Sequence edits to a minibinder against a DinB family protein

Target, a DinB family protein: MTVDEQATQAPTGTPAPTGERADLLDVLAKHRHFLRFTTRDLTDEQAGLRTTASELCLGGLIKHVTSVERNWVDFILNGPSAMGDFTAMTEADWARRADEFRMLPGDTLAGVLAEYDEVARRTNDLVATLPDLGAAWPLPKAPWFEAETQWSARRVLMHIAAETAQHAGHADIIRESLDGAKSMG

Starting binder: DDDDDDDDFFSKKMARLFRKFMKLVEKKAEDSGSPPGPSTIDDAFDEFKDNYSDEDVRILRLFMYSIGFFF

The two are predicted to dock like this:
């Protein structure tokens, strides 16, 4: 049985979440499902195709959302240092970020989805066990963040859900452009 | 990493555009005399669109996704 991000599944060793935590797990699971669903029945090659005017592909969107979720969960746990130093990023660092939007040699759709499942399981464990969803950190230094802005774990989890939902919408259109398949039909 | 493969070329081009955009964001923040914020990004993007090709603008959209456009 694969690790399932169903909203009702509790991590090992804790009671099933209720209230806000259950709601967060539910919203995350629903949008992860829709994102994953867009890749059904595709080959590795199809996962790398750009089927619209956008540079996005389905496999790349899974990789990107995986990285977003991993990085922001690390931020909840360890603060802004976990996000790296945006002011010190080299050209090679930015090239590696660009690679997260593409199916590279050696990538497989199954592998990309498995990594997403592992990251999702880790997030679900955090949602169930984090002592205080209101605990907050200052955002990392970057030219696009207002100084002294803090995000709570709650705000970060909302962001992860929003990112997943937005990209599930992109993925749905990319998939429909490939072969007519739709989430709703 | 200087392989002339199309894949390597795309990543390097994207990285160069990101660095150019970062410089523009820094300039806009400096010129306003205010700490950087979401409007700094909007102002830089408007200027970027005026001075770069449609292809470059499409590539810059990946930068926005990479840094969490949701600021």
């Amino acid at each position: 049985m694969t690790v399932d991000e169903q909203a009702t599944q509790a991590p090992t060793g804790t009671p099933a979440p209720t209230g806000e935590r259950a709601d967060l797990l539910d919203v995350l699971a629903k949008h992860r499902h829709f994102l994953r669903f867009t890749t059904r029945d595709l080959t590795d090659e199809q996962a790398g195709l750009r089927t619209t005017a956008s540079e996005l592909c389905l496999g790349g969107l899974i990789k990107h959302v995986t990285s977003v979720e991993r990085n922001w969960v690390d931020f909840i746990l360890n603060g802004p240092s976990a996000m790296g130093d945006f002011t010190a990023m080299t050209e090679a660092d930015w090239a590696r970020r660009a690679d997260e939007f593409r199916m590279l040699p050696g990538d497989t759709l199954a592998g990309v989805l498995a990594e997403y499942d592992e990251v999702a399981r880790r997030t679900n464990d955090l949602v169930a066990t984090l002592p205080d969803l209101g605990a907050a950190w200052p955002l990392p230094k970057a030219p696009w963040f207002e100084a002294e802005t803090q995000w709570s774990a709650r705000r970060v989890l909302m962001h992860i859900a929003a990112e997943t939902a937005q990209h599930a919408g992109h993925a749905d259109i990319i998939r429909e452009s490939l072969d007519g398949a739709k989430s709703m039909g | 990493d200087d392989d002339d493969d199309d894949d390597d070329f795309f990543s390097k081009k994207m990285a160069r555009l990101f660095r150019k955009f970062m410089k523009l964001v820094e300039k806009k923040a400096e010129d306003s005399g205010s700490p950087p914020g979401p409007s700094t990004i909007d102002d830089a993007f408007d200027e970027f669109k005026d001075n770069y090709s449609d292809e470059d603008v499409r590539i810059l959209r990946l930068f926005m996704y990479s840094i969490g456009f949701f600021f």

Nothing here is measured in a laboratory: all structures and effects are computed predictions.

1. Once Y65T is introduced into the starting binder, the predicted interaction with the target weakens. Y65, in binder helix 3, lies against target L56, F101, H167 and H170, whereas the threonine variant cannot be placed reliably on the target. A short, branched side chain probably cannot span this patch as an aromatic ring does. The starting binder remains the template, the best design so far and the basis for the next candidate.

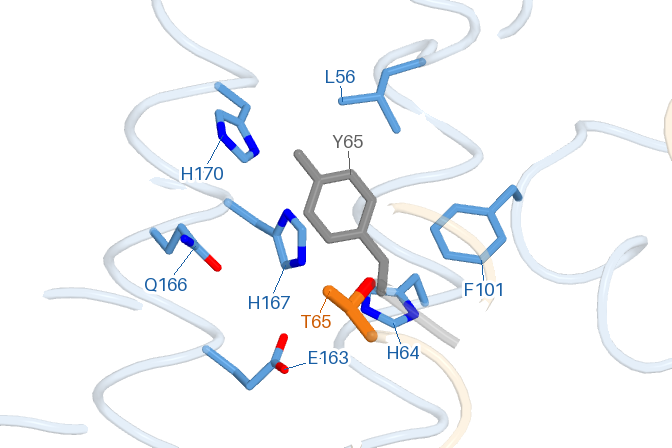
Y65T near target L56, F101, H167 and H170, with the old side chain in gray, the new one in orange and target residues in blue. These views use one predicted model apiece and draw its polar contacts as dashes; the description keeps to bonds found in a majority of the models.

2. Binding is modelled for F70G, which helps. F70, in the binder's terminal loop, only grazes target H159, and G70 makes no lasting contact. Elsewhere, binder P38 gains packing on target F145 and binder R58 hydrogen-bonds to the backbone of target A53, while binder A15 leaves target W94. Removing a bulky, little-used ring may let the binder settle differently. F70G enters the template.

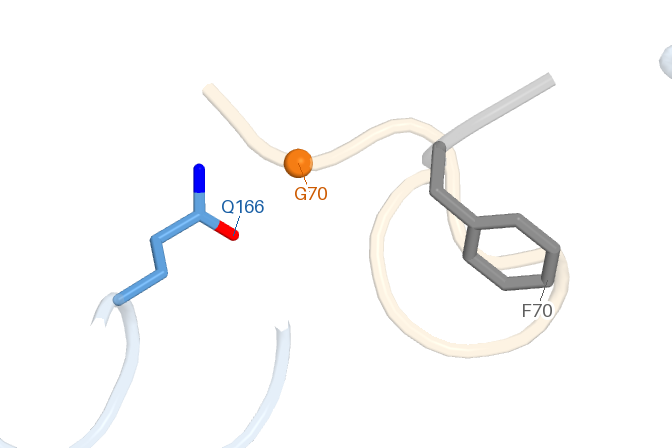
F70G near target Q166, with the old binder laid onto the new pose.

3. The variant carrying M14A, A15K, G70L and F71T, modelled with the target, appears to be a far weaker binder. In the template, M14 and A15 of helix 1 rest on target A98 and E91 respectively, while G70 has no stable partner and F71 brushes target Q166. The variant has no dependable binding arrangement, and these modest contacts do not reveal which edit is responsible. The template is unchanged.

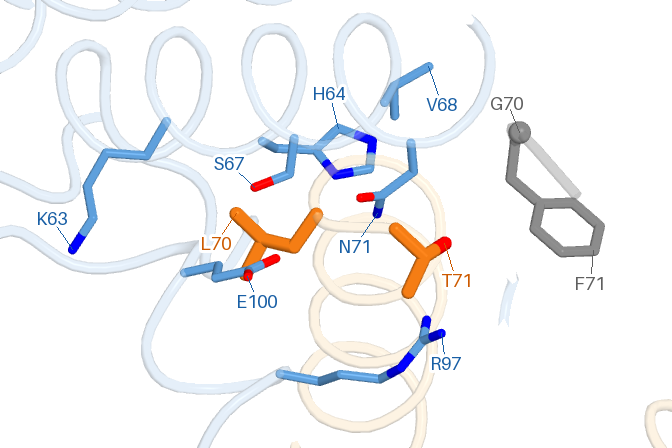
F71T and G70L near target H64, R97 and E100, with the variant laid onto the template's pose.

4. With M14A, L62D and F71V, the predicted interaction weakens sharply. The first and last edits again alter the contacts with target A98 and Q166, and L62 of helix 3 had nestled against target E55, L56 and F101. No convincing complex emerges. Aspartate would put a negative charge beside two hydrophobic residues and a glutamate, making L62D a plausible cause, though it is not tested alone. None of the edits is kept.

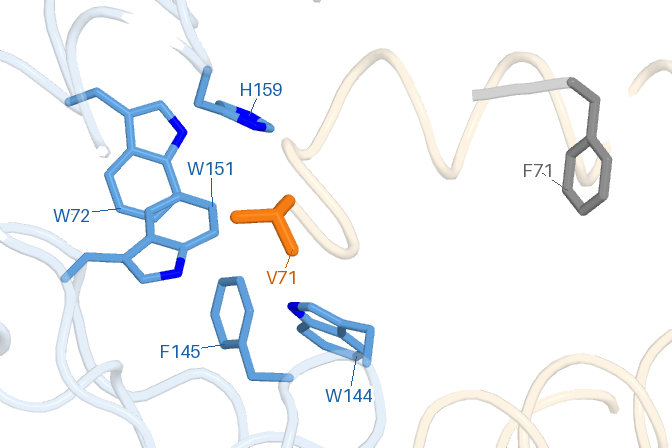
F71V near target W144, F145 and H159, with the variant laid onto the template's pose.

5. Binding is evaluated for R16Y, V25I and I41V, which together are predicted to help. Binder position 16 gives up a faint contact with target E91. I25 in helix 1 keeps the contact with target P143, and V41 in helix 2 keeps those with target P143 and W144. These small hydrophobic changes may refine the fit around that target loop, but the contacts show no clear cause. All three edits pass into the template.

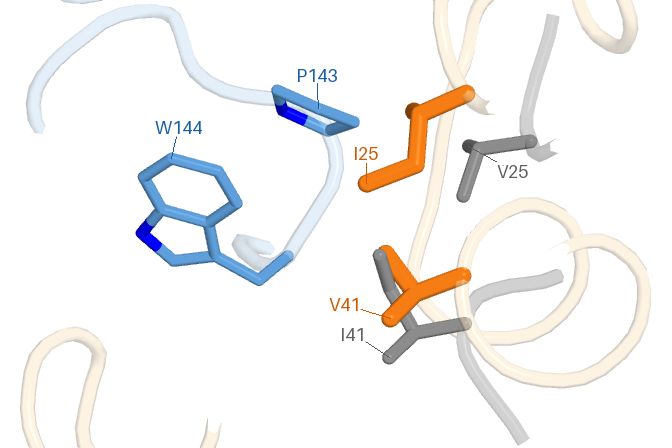
I41V and V25I beside target P143 and W144.

6. The D7E, M22K, R58K and I59A variant looks like a much weaker binder in the model. In the template, D7 forms a salt bridge with target R102, R58 forms one with target E55, and I59 also leans on E55. M22 sits among target W94, P143 and W144. The variant finds no reliable placement. Lysine seems poorly suited to that nonpolar cluster, although the altered reach of either charged pair or the shortening of I59 could also matter. The template stands.

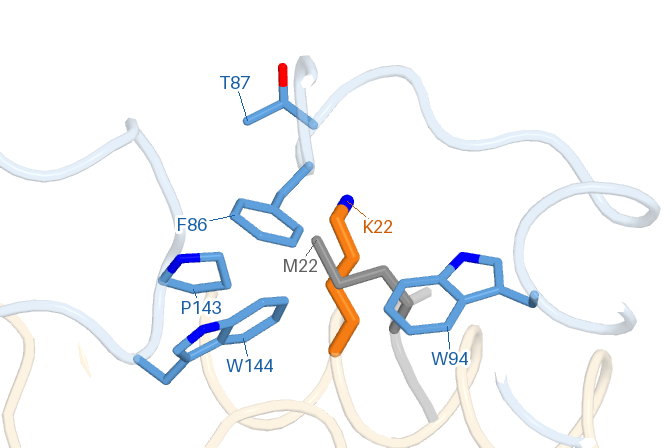
M22K among target F86, T87, W94, P143 and W144.

7. Once F10W, M14T, R19G and R58L are made, the modelled interaction becomes far weaker. Binder F10 had rested on target E55 and R102, and M14 on target A98, while R19 and R58 formed salt bridges with target E91 and E55 respectively. The variant's position on the target is uncertain. Losing both ion pairs may contribute, as may placing glycine and threonine, both poor helix formers, in helix 1. The edits are dropped.

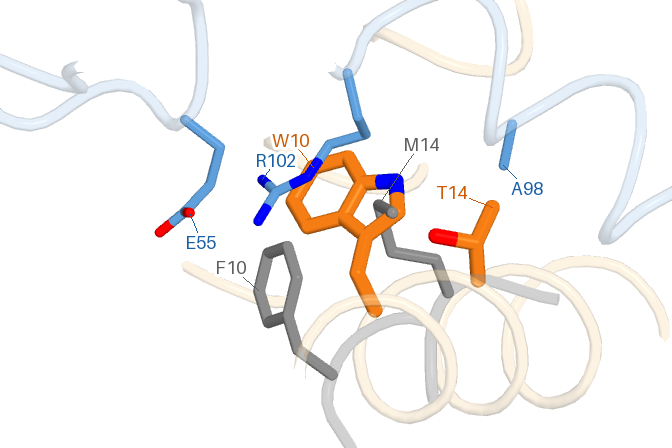
F10W and M14T near target E55, A98 and R102.

8. Binding is computed for F10Y, A15P and F63W, which together hurt it greatly. In the template, F10 meets target E55 and R102, A15 touches target W94, and F63 of helix 3 lies against target W94 and W144. No trustworthy complex is obtained. Proline could disrupt helix 1 and a larger ring at 63 could crowd the two tryptophans, but the effects cannot be separated. The template is retained.

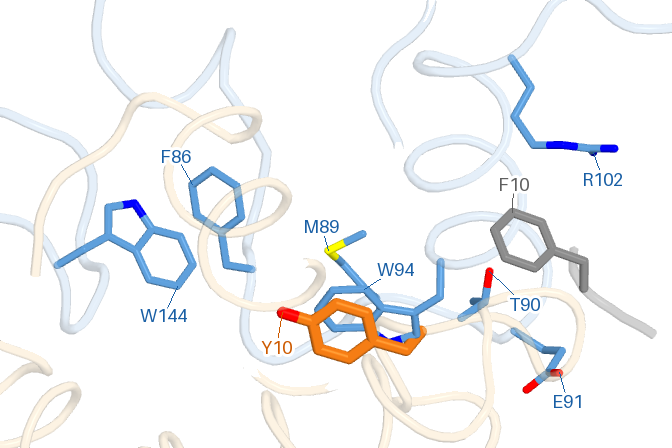
F10Y, with target R102, W94 and E91 among the residues drawn and the variant laid onto the template's pose.

9. The E26A and L62I variant, modelled in complex with the target, seems a weaker binder. Binder position 26 has no persistent contact before or after, and I62 meets the same target residues as L62, namely E55, L56 and F101. The contacts therefore do not explain the decline. Isoleucine branches closer to the backbone and may fit this helical site less well, but E26A cannot be excluded. Neither edit is adopted.

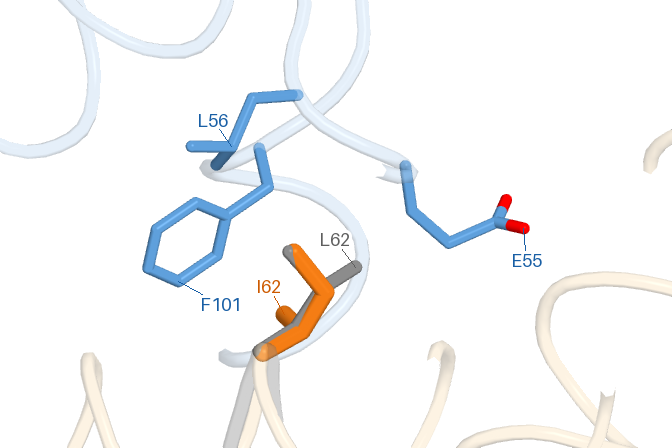
L62I against target E55, L56 and F101.

10. After F18E, I25Q, P38E and F71W, the predicted interaction weakens markedly. In the template, F18 covers target W94 and A98, I25 meets target P143, P38 meets target F145 and E146, and F71 lies along target H159, A162, E163 and Q166. The variant cannot be positioned with confidence. Three nonpolar contact residues become polar or charged at once, which probably costs hydrophobic packing, and E38 could also repel target E146. The template stays as it is.

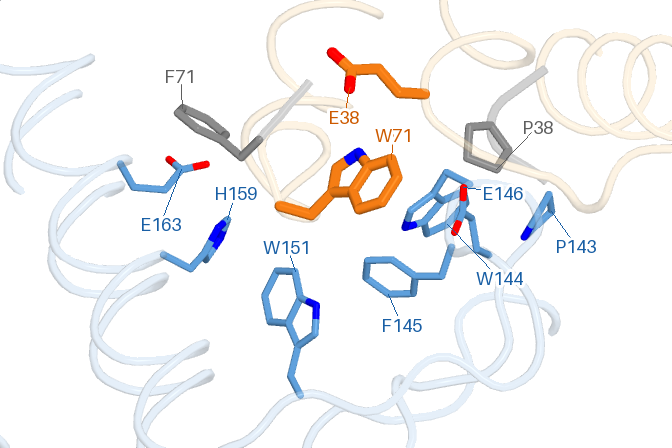
F71W and P38E near target F145, E146, H159 and E163.

11. Binding is modelled for S66Q and I67M, which hurt it substantially. In helix 3, S66 had made hydrogen bonds to target R97, one involving backbone, and touched target F101, while I67 rested on target W144. The variant yields no credible arrangement. Two longer, more flexible side chains may fit poorly against this aromatic surface, though neither edit is isolated. Both are discarded.

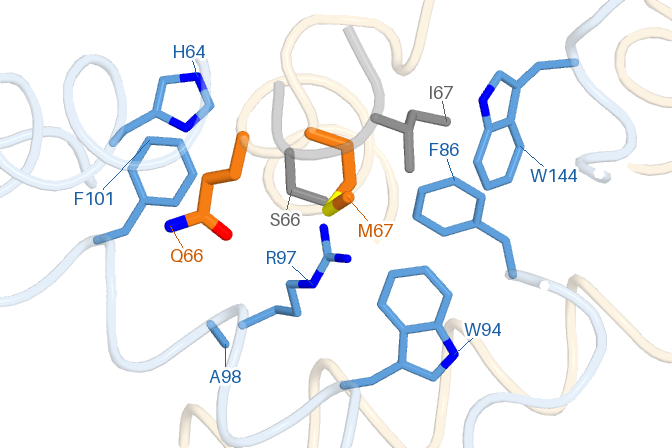
S66Q and I67M near target W94, R97, F101 and W144.

12. The M22I, Y65W and F71V variant appears, in the model, to bind about as well as the template. I22 keeps target W144 but loses W94 and P143. W65 preserves all the tyrosine's partners and adds a backbone hydrogen bond with target H64, consistent with a preference for a large aromatic residue here. V71 keeps target H159, A162 and E163, loses Q166 and gains a backbone hydrogen bond with H159. Gains and losses may cancel, and the template is not replaced.

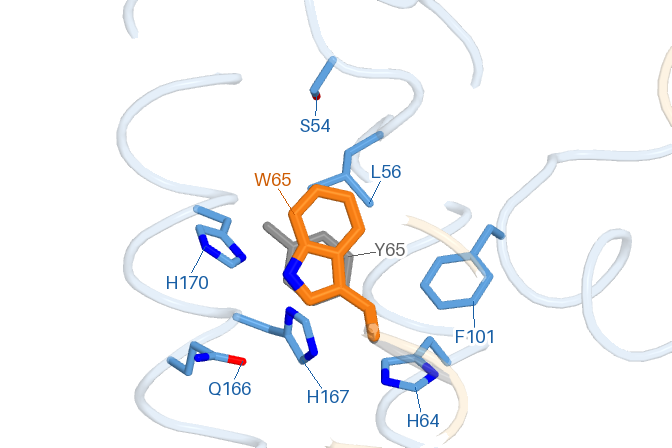
Y65W near target L56, H64, F101, H167 and H170.

13. Once A15G, Y16R, S66I and F71V are introduced, the predicted interaction strengthens. I66 trades the serine's hydrogen bonds for packing on target W94, R97 and F101, so those bonds appear dispensable when a compact hydrophobic group fills the site. G15 only skims target E91, W94 and A95, the restored R16 rests on E91, and V71 keeps target H159, A162 and E163. Binder R19 and M22 gain packing on target E91 and T87 respectively, while binder P38 leaves target F145 and E146, and V41 leaves target P143. No single edit can be credited, and all four join the template.

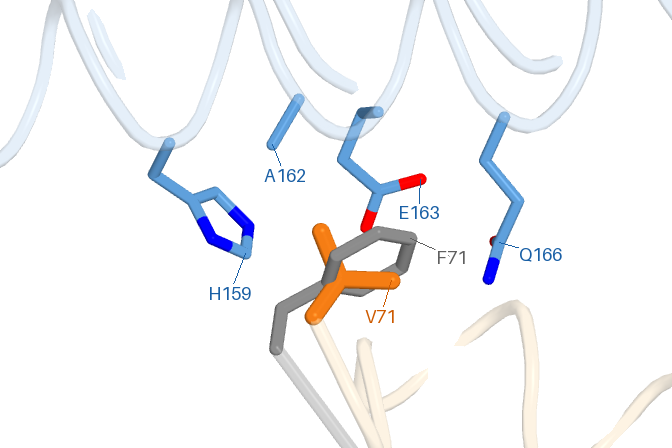
F71V beside target H159, A162, E163 and Q166.

14. Binding is evaluated for F10Y and M14A, which are predicted to help. Y10 keeps the ring's contact with target R102 and adds packing and a hydrogen bond with target E55, a natural partner for its hydroxyl. A14 barely reaches target A98, whereas M14 lay on both A98 and R102. The new bond may outweigh the lost packing, or the smaller residue may let helix 1 seat better. Each edit has appeared in a much weaker candidate (3, 4 or 8), so those losses probably reflect the accompanying edits or the earlier template. Both are carried forward.

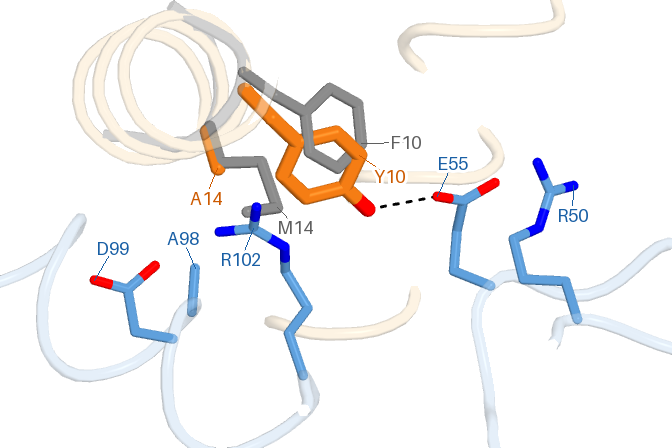
F10Y and M14A near target E55, A98 and R102.

15. The G37M variant is seemingly a far weaker binder when modelled with the target. G37, in the loop before binder helix 2, only just reaches target P143 and W144, yet replacing it leaves no dependable complex. The loop may need a backbone shape that favors glycine, or there may be no room for a side chain. The template keeps G37.

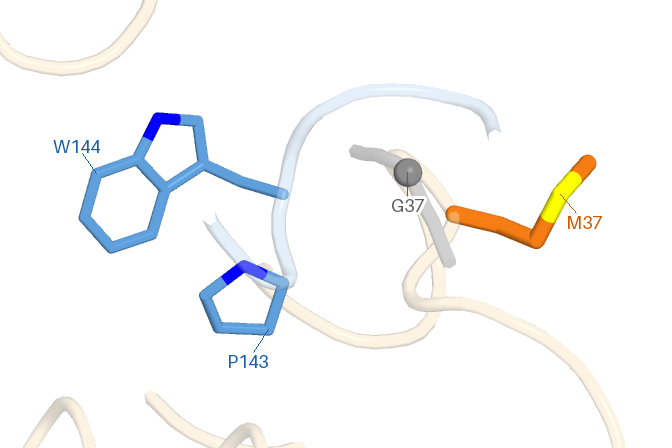
G37M near target P143 and W144, with the variant laid onto the template's pose.

16. With S11N, A14M, R19S and P38K, the computed interaction weakens. N11 keeps the hydrogen bond to target D99 but loses that to R102, instead touching target A95 and bonding to its backbone. M14 regains packing on target A98. S19 retains target E91 but falls short of T90 and W94, and K38, like the proline, only grazes target W144. Binder V71 also leaves target H159. The contacts lost along helix 1 may explain the decline, and the template is unchanged.

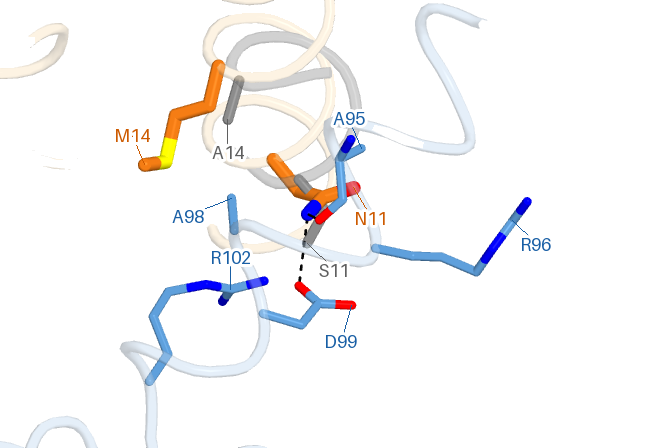
S11N and A14M near target A95, A98, D99 and R102.

17. Binding is modelled for M22I, I25A, E26M and I67N, which hurt it severely. I22 loses target F86 and P143, A25 loses target W144, and N67 moves from W144 to target F101, although M26 adds target P143 to its contact with T87. The binder shifts: Y10 loses its hydrogen bond to target E55 and its packing on R102, and F18 exchanges target A98 for W144. Binder D7 gains a salt bridge with target R50 but nears the like-charged E55. Thinner hydrophobic cover around target P143 and W144 may underlie the shift. The edits are not kept.

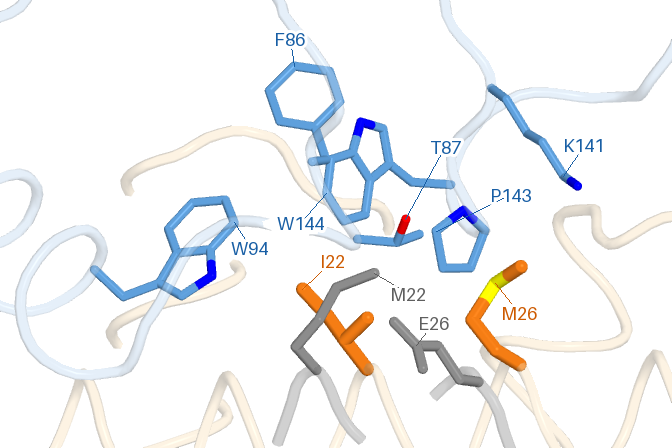
M22I and E26M near target F86, T87, W94, P143 and W144.

The best design overall is candidate 14: DDDDDDDDFYSKKAGRLFRKFMKLIEKKAEDSGSPPGPSTVDDAFDEFKDNYSDEDVRILRLFMYIIGFGV

It differs from the start by F10Y, M14A, A15G, V25I, I41V, S66I, F70G and F71V. It is predicted to bind far better, and its interface is modelled with confidence.

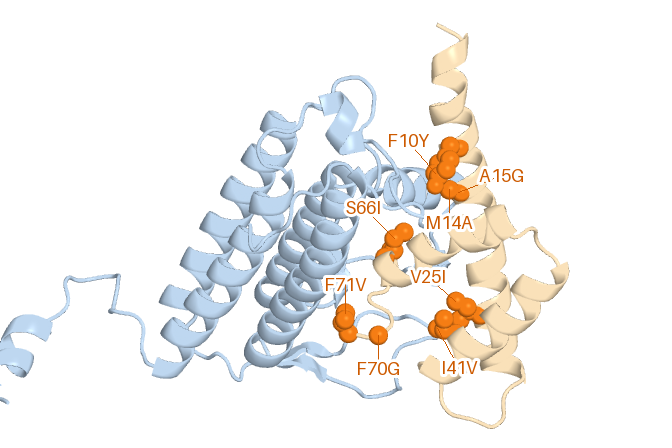
The final complex, with the target in pale blue, the binder in pale orange and side chains that differ from the start as orange spheres.

The predictions favor a binder that covers target W94, P143 and W144 with hydrophobic side chains, supplied here by F18, M22, I25, P36, V41, F63, I66 and I67. On the patch around target L56, F101, H167 and H170, they favor a large aromatic residue at binder position 65, with leucine at 62 and isoleucine at 66 also meeting F101. Polar partners suit the target's charged residues: binder D7 pairs with R102, S11 bonds to D99 and R102, and Y10 and R58 engage E55. The long arginine at binder position 19 reaches target T90, E91 and W94. Small residues serve at binder positions 14, 15 and 70, and valine suffices at 71, beside target H159 and E163.

The clearest things to avoid, each predicted from a single edit, are replacing Y65 with a small residue such as threonine and adding bulk at 37 or restoring it at 70. With less certainty, because the edits come in groups, the predictions also disfavor charged or polar residues at binder positions 18, 22, 25, 62 and 67, proline within helix 1, and loss of the arginines at 19 and 58.